Target, B9 domain-containing protein 2: MAELHLIGQIESGCGFSERRLFCKWGLHAGAGWTLLAGAGAGQTHLDEPQAGEAAQWGHPLDLHLGTRGLQGWPRLLLEVWHVDTWGRRGLAGYGVCAVPSAPGCHRVTVVTWRPRGTRRQRLLGPGGPELRDPLGTATAATERFRLRTESAGTVRLRLGVVARHMARYGVAL

Starting binder: DLDEFEDYVQTPEYLEAFKEAGPKALELFIEFLKAKGYSEEEAFELALYYSAVAKQALAEYEAQ

Computed backbone of the complex, before any changes:
Amino acid sequence: MAELHLIGQIESGCGFSERRLFCKWGLHAGAGWTLLAGAGAGQTHLDEPQAGEAAQWGHPLDLHLGTRGLQGWPRLLLEVWHVDTWGRRGLAGYGVCAVPSAPGCHRVTVVTWRPRGTRRQRLLGPGGPELRDPLGTATAATERFRLRTESAGTVRLRLGVVARHMARYGVAL
Amino acid sequence: DLDEFEDYVQTPEYLEAFKEAGPKALELFIEFLKAKGYSEEEAFELALYYSAVAKQALAEYEAQ
């Protein structure tokens, strides 16, 4: 069995239009992967930074995975949520980060996005071209499937990767 | 057909099932899309999108 340790943190969120933010996270991996230690999902605390400053979470990640193959390589799914003055939660951004395959310390910036949705188009009326992705930051899948997204803020992670016994699967580690 | 599915995942009947499925919902989206003939990577990317749409709609639904 090959093993992968992911040790790091969900450090901060920047560039969101909302201030009171937390980040939910989940591990997604193929069926051949087993979580040997750690939680497969979690949530940062709510942070309310000063105006113009990034939300600072410093949320630890400590995961130990086992696998019998490289299919379904682990990914971190990130959901940035905001809380309004009435305590209502809204999705501020959604993102994905593949666990780096190289061992060592990685600083990763994940660009998040959120759906624009048909309902927003109806609220703006016919010919609401402002619903298109104004920065052209859409992924290849977004363009191919004509998904309605808009770019949101970014999430910064620090990810330490330790791998064992991966060479038997053709990974040069 | 994808536009119709986007609308469906925002309906109250779907959102109740989505809430109940919890963390398994993404995998169910993926398997459904693979059964429709999408590749593994295509199904994953579409499932991420529909999961985000459903989560956004669920938050709005529960705020009422």

All structures and binding effects here are predicted by computation, and none is measured experimentally.

## Mutant 1

What does p.Val9Ile + p.Ser51Arg do to the starting binder, our initial working design?

Prediction: Computed binding goes down. On binder helix 4, Arg51 makes a salt bridge to target Glu79 and a hydrogen bond to target Tyr94, where serine had no stable contact. Position 9 stays off the interface. However, the binder shifts, and its Leu2, Tyr38 and Glu42 leave target Phe145, which may outweigh the new bonds.

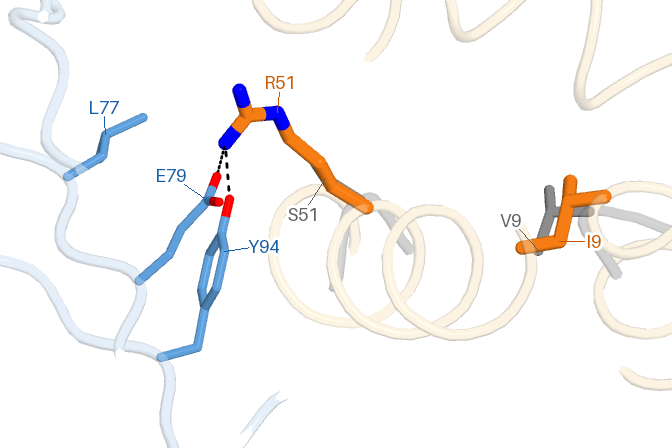
Binder p.Val9Ile + p.Ser51Arg with target Leu77, Glu79 and Tyr94; old side chains are gray, new ones orange and target residues blue. Here and below, any dashes link polar atoms that lie close in one sampled model; the text goes by what most predictions agree on, which may be fewer bonds.

## Mutant 2

How does p.Tyr49Phe + p.Lys55Asp fare?

Prediction: Binding is far less likely, by the model, and no reliable placement emerges. Binder Tyr49 lay against target Trp113, Pro115, Leu147 and Thr149, while binder Lys55 paired with target Glu79. Aspartate could repel that glutamate, though losing the tyrosine hydroxyl may also matter.

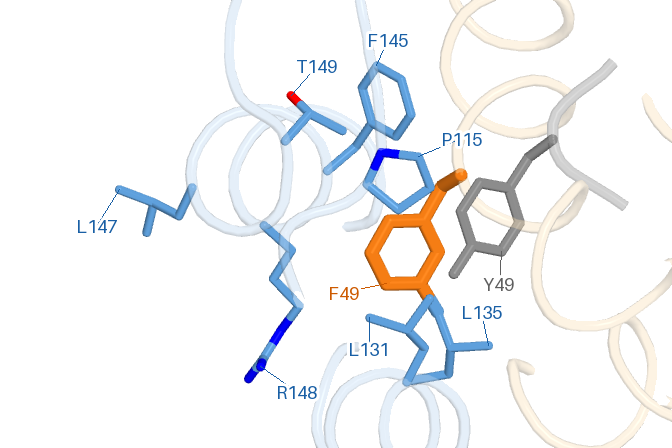
Binder p.Tyr49Phe with target Pro115, Phe145, Leu147 and Thr149.

## Mutant 3

What follows from p.Leu26Ala + p.Tyr38Trp?

Prediction: Computed binding falls sharply. Alanine gives up binder Leu26's faint contact with target His28 and Leu77. In the binder's loop, Trp38 meets target Ala141 and Arg144 instead of Phe145. The binder moves, and its Glu27 and Phe44 lose target His28, so both ends of the site seem disturbed.

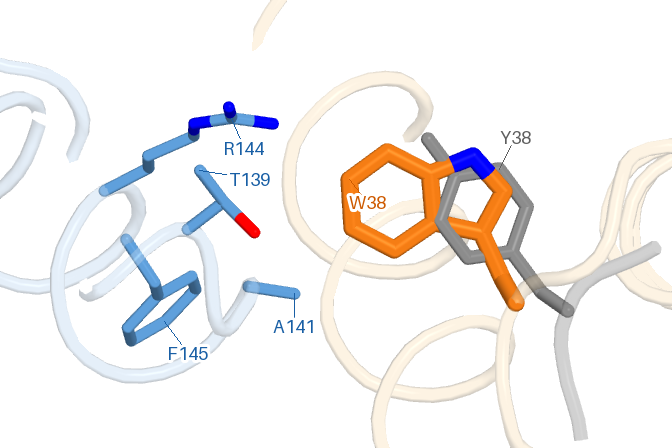
Binder p.Tyr38Trp with target Ala141, Arg144 and Phe145.

## Mutant 4

What is the effect of p.Ile30Trp + p.Glu45Asp?

Prediction: The pair is computed to be very unfavorable, leaving the binder's placement uncertain. Binder Ile30 only grazed target His28, and binder Glu45 formed a salt bridge with target Arg144. Tryptophan may be too bulky, aspartate too short, or both.

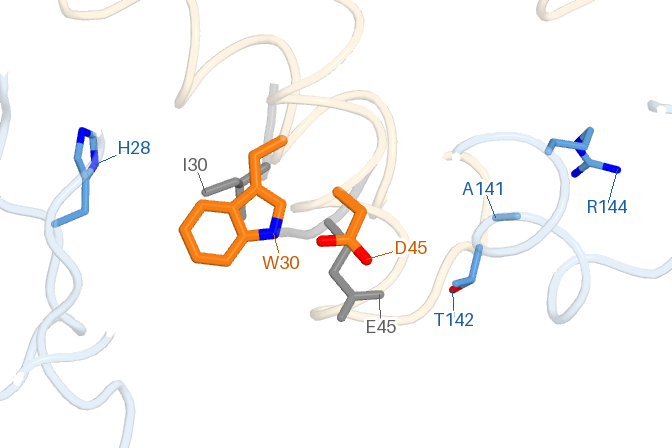
Binder p.Ile30Trp + p.Glu45Asp with target His28, Ala141 and Arg144.

## Mutant 5

Does p.Tyr50Phe change binding?

Prediction: Computed binding goes up greatly, and this becomes the working design. Binder Tyr50 had no lasting contact, whereas Phe50 rests against target Phe145. Without the hydroxyl, the ring probably suits this nonpolar partner better. Binder Tyr38 and Glu42 move from target Phe145 to Ala141 and Thr142, respectively, and binder Asp3 gains a salt bridge to target Arg144.

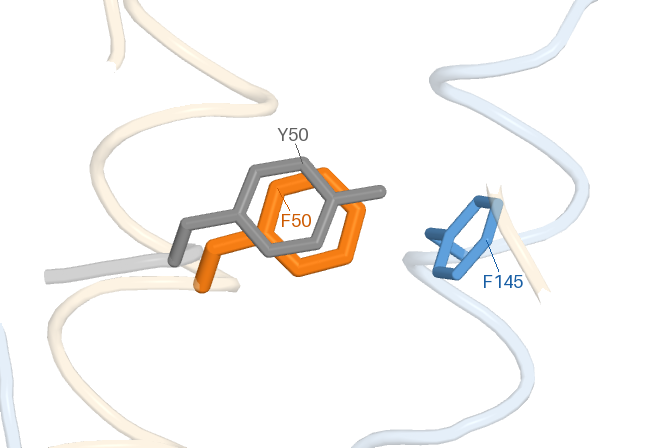
Binder p.Tyr50Phe with target Phe145.

## Mutant 6

How does p.Ala35Ser + p.Lys55Ser compare with the working design?

Prediction: The model makes binding much less likely. Binder Ser55 keeps lysine's contact with target Trp81 but loses the salt bridge to target Glu79. Leaving that charge unpaired may be costly, although position 35, which makes no stable contact before or after, could contribute.

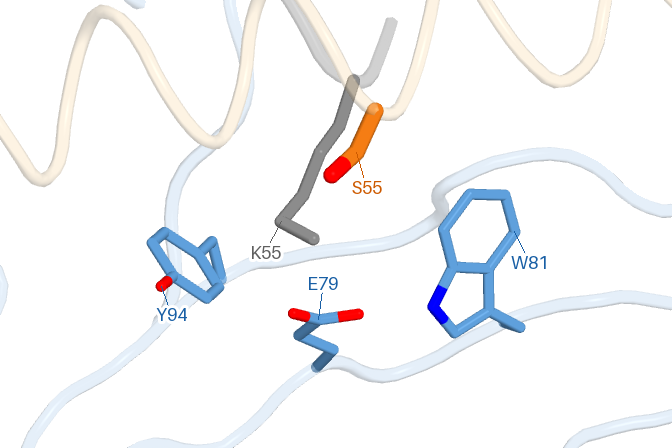
Binder p.Lys55Ser with target Glu79, Trp81 and Tyr94.

## Mutant 7

What happens with p.Leu2Arg + p.Leu48Thr?

Prediction: Computed binding drops steeply, and the binder shifts. Its residue 2 trades target Phe145 for Arg146. Binder Leu48 covered target Leu77, Tyr94, Val96 and Trp113, but the smaller, more polar threonine reaches only Tyr94. Lost hydrophobic packing at either position could be responsible.

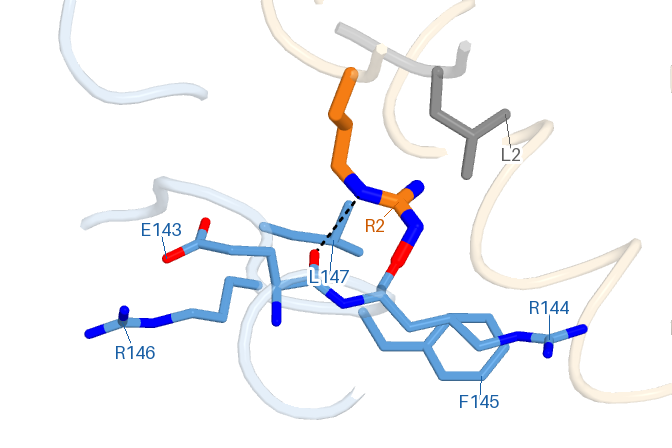
Binder p.Leu2Arg with target Phe145 and Arg146, the old binder overlaid on the new pose.

## Mutant 8

What about p.Leu48Phe?

Prediction: This substitution is computed to be strongly unfavorable. Binder Phe48 retains target Tyr94, Val96 and Trp113 and adds Gly95, but loses Leu77. A flat, rigid ring presumably fits this hydrophobic patch less well than branched leucine.

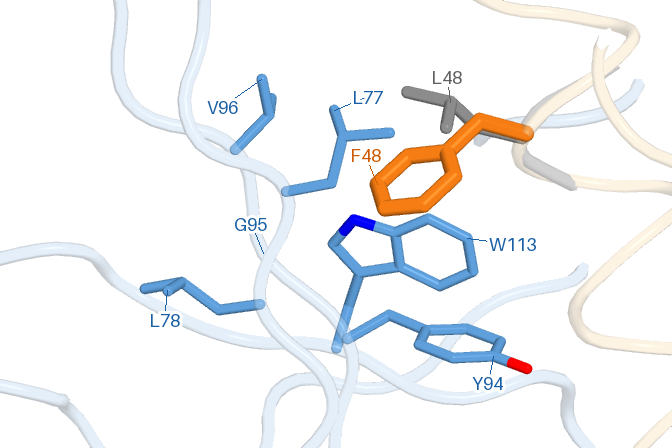
Binder p.Leu48Phe with target Leu77, Tyr94, Gly95, Val96 and Trp113.

## Mutant 9

How does the binder respond to p.Gln56Val?

Prediction: Computed binding goes far down. Binder Gln56 only brushed target Pro115; valine touches target Leu91, while binder Ala52 loses target Tyr94. These contacts hardly explain so large a drop, though valine's low helix propensity might contribute.

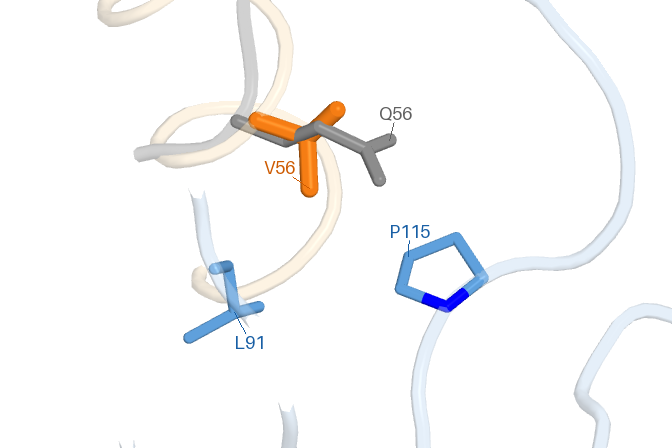
Binder p.Gln56Val with target Leu91 and Pro115.

## Mutant 10

What does p.Ser51Arg + p.Lys55Ser do?

Prediction: By the model, binding is more likely, and the working design takes both substitutions. Binder Arg51, replacing a serine that skimmed target Tyr94, takes over the salt bridge to target Glu79, while binder Ser55 stays against target Trp81. Binder Gln56 now packs against target Leu91 and hydrogen-bonds to its backbone, although binder Leu48 and Ala52 lose target Trp113.

Each substitution appeared earlier in an unfavorable pair. Together they may give target Glu79 a partner without crowding positive charges, but neither is tested alone.

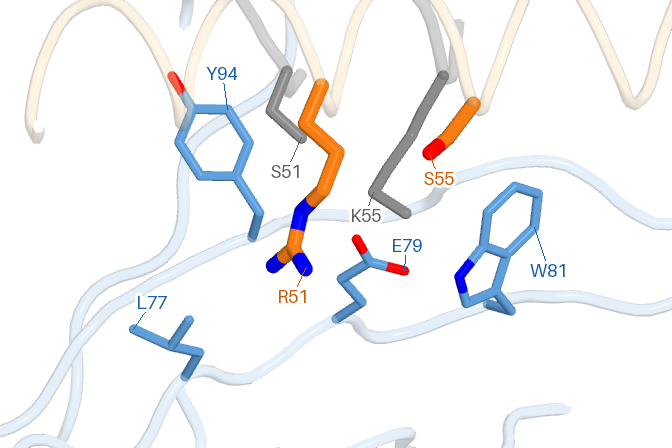
Binder p.Ser51Arg + p.Lys55Ser with target Glu79, Trp81 and Tyr94.

## Mutant 11

Does p.Leu28Gly + p.Phe29Leu matter?

Prediction: Computed binding is about the same, so the working design stands. Neither position on binder helix 3 holds a contact with the target before or after, which may explain the tolerance.

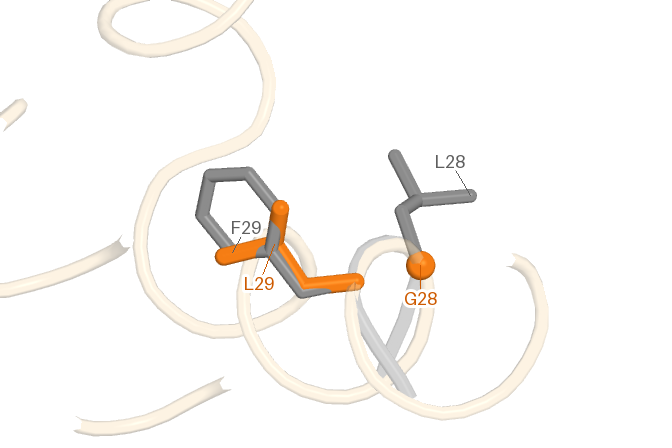
Binder p.Leu28Gly + p.Phe29Leu, with no target residue near enough to draw.

## Mutant 12

What comes of p.Glu27Asp + p.Glu42Arg?

Prediction: Binding becomes far less likely in the model. Binder Asp27 preserves the hydrogen bond to target His28. Binder Arg42 still touches target Thr142 but brings positive charge near target Arg146. Repulsion is a plausible cause, though binder Leu48 also exchanges target Leu77 for Trp113.

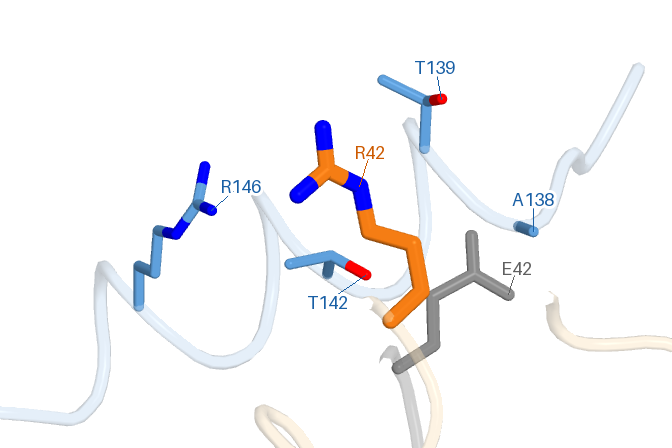
Binder p.Glu42Arg with target Thr142 and Arg146.

## Mutant 13

How does p.Asp7Glu + p.Glu41Gln affect binding?

Prediction: Computed binding is essentially unchanged, and the pair is not kept. Binder residue 7 loses its salt bridge to target Arg119, and binder residue 41 goes from a salt bridge with target Arg75 to a glancing contact. These bridges seem dispensable, perhaps because water competes for the charges.

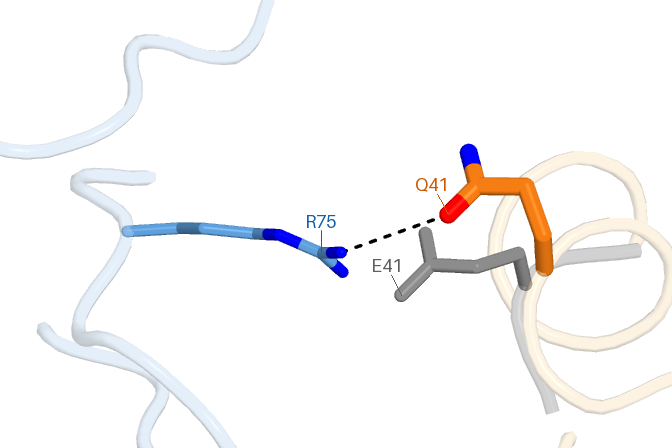
Binder p.Glu41Gln with target Arg75.

## Mutant 14

What does p.Ala35Ser do alone?

Prediction: It is computed to be unfavorable. Neither residue has a stable target contact, so the interface offers no explanation. Serine may weaken binder helix 3, and could account for part of mutant 6's decline.

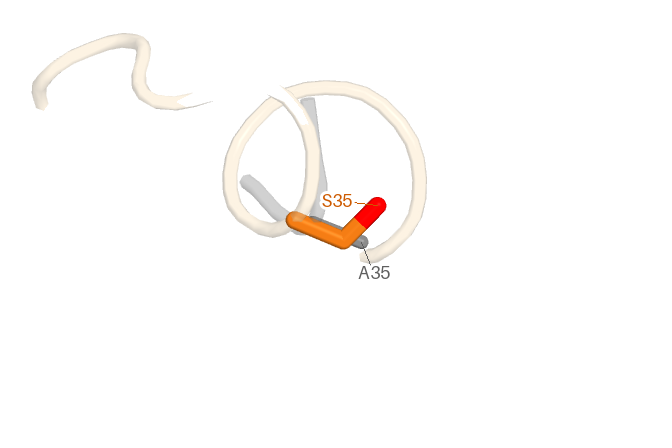
Binder p.Ala35Ser, with no target residue close enough to show.

## Mutant 15

What is the result of p.Gln56Glu?

Prediction: Computed binding goes down sharply. Binder Glu56 loses the packing and backbone hydrogen bond with target Leu91, merely brushing target Trp81 and Pro115. Like valine, glutamate lacks a side-chain hydrogen-bond donor, which may be what this position needs.

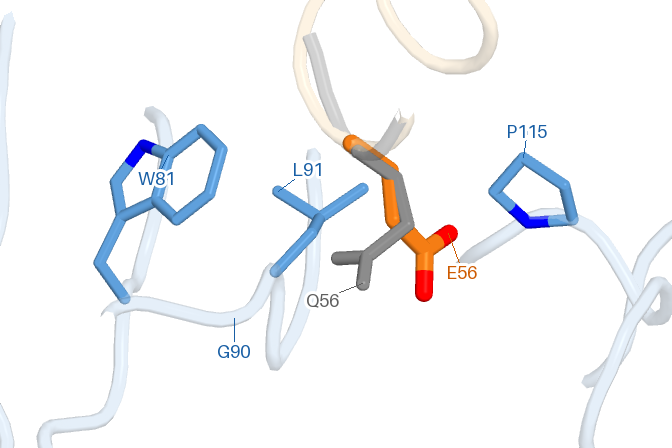
Binder p.Gln56Glu with target Trp81, Leu91 and Pro115.

## Mutant 16

How does p.Arg51Phe + p.Ser55Arg turn out?

Prediction: The combination is computed to be highly unfavorable. Binder Phe51 leans on target Tyr94, and the salt bridge to target Glu79 passes to binder Arg55, which sits close to the like-charged target Lys24. Binder Gln56 loses target Leu91, and binder Tyr49 loses target Pro115. Keeping the bridge apparently cannot offset this repulsion and rearrangement.

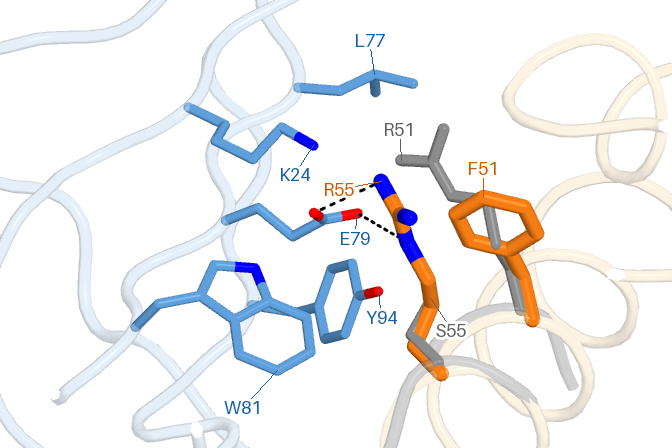
Binder p.Arg51Phe + p.Ser55Arg with target Lys24, Glu79, Trp81 and Tyr94.

## The final design

Mutant 10 is the best design overall, carrying p.Tyr50Phe + p.Ser51Arg + p.Lys55Ser. Its computed binding is far above the starting binder's, with a confidently predicted interface.

Final binder: DLDEFEDYVQTPEYLEAFKEAGPKALELFIEFLKAKGYSEEEAFELALYFRAVASQALAEYEAQ

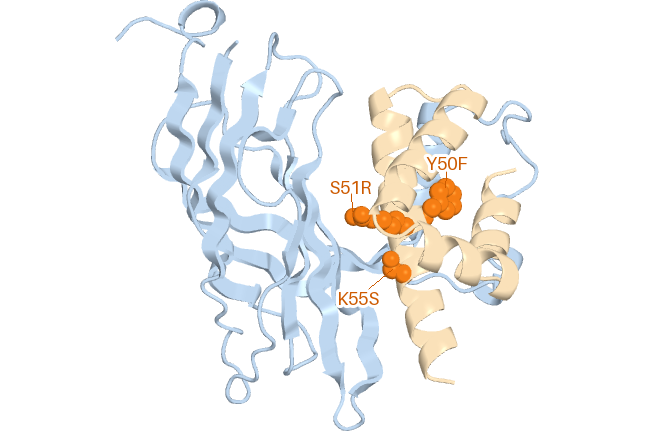
The final complex, with the target pale blue, the binder pale orange and changed side chains as orange spheres.

## What the target wants

The predictions favor an interface carried mainly by binder helix 4. Its hydrophobic contacts call for phenylalanine at 50 against target Phe145, and leucine at 48 against target Leu77, Tyr94 and Val96. Binder Phe44, Leu46 and Tyr49 also pack broadly, though none is varied alone.

Among polar residues, the predictions favor binder Arg51 for target Glu79, combined with small Ser55 beside target Trp81, and binder Gln56 for the backbone of target Leu91. Acidic binder residues suit the arginine-rich target helices, although the salt bridges from binder positions 7 and 41 appear optional.

In the binder, the predictions disfavor an aromatic ring at 48, valine or glutamate at 56, and serine at 35. Results from paired substitutions also caution against leaving target Glu79 unpaired or placing positive charge near target Arg146 or Lys24.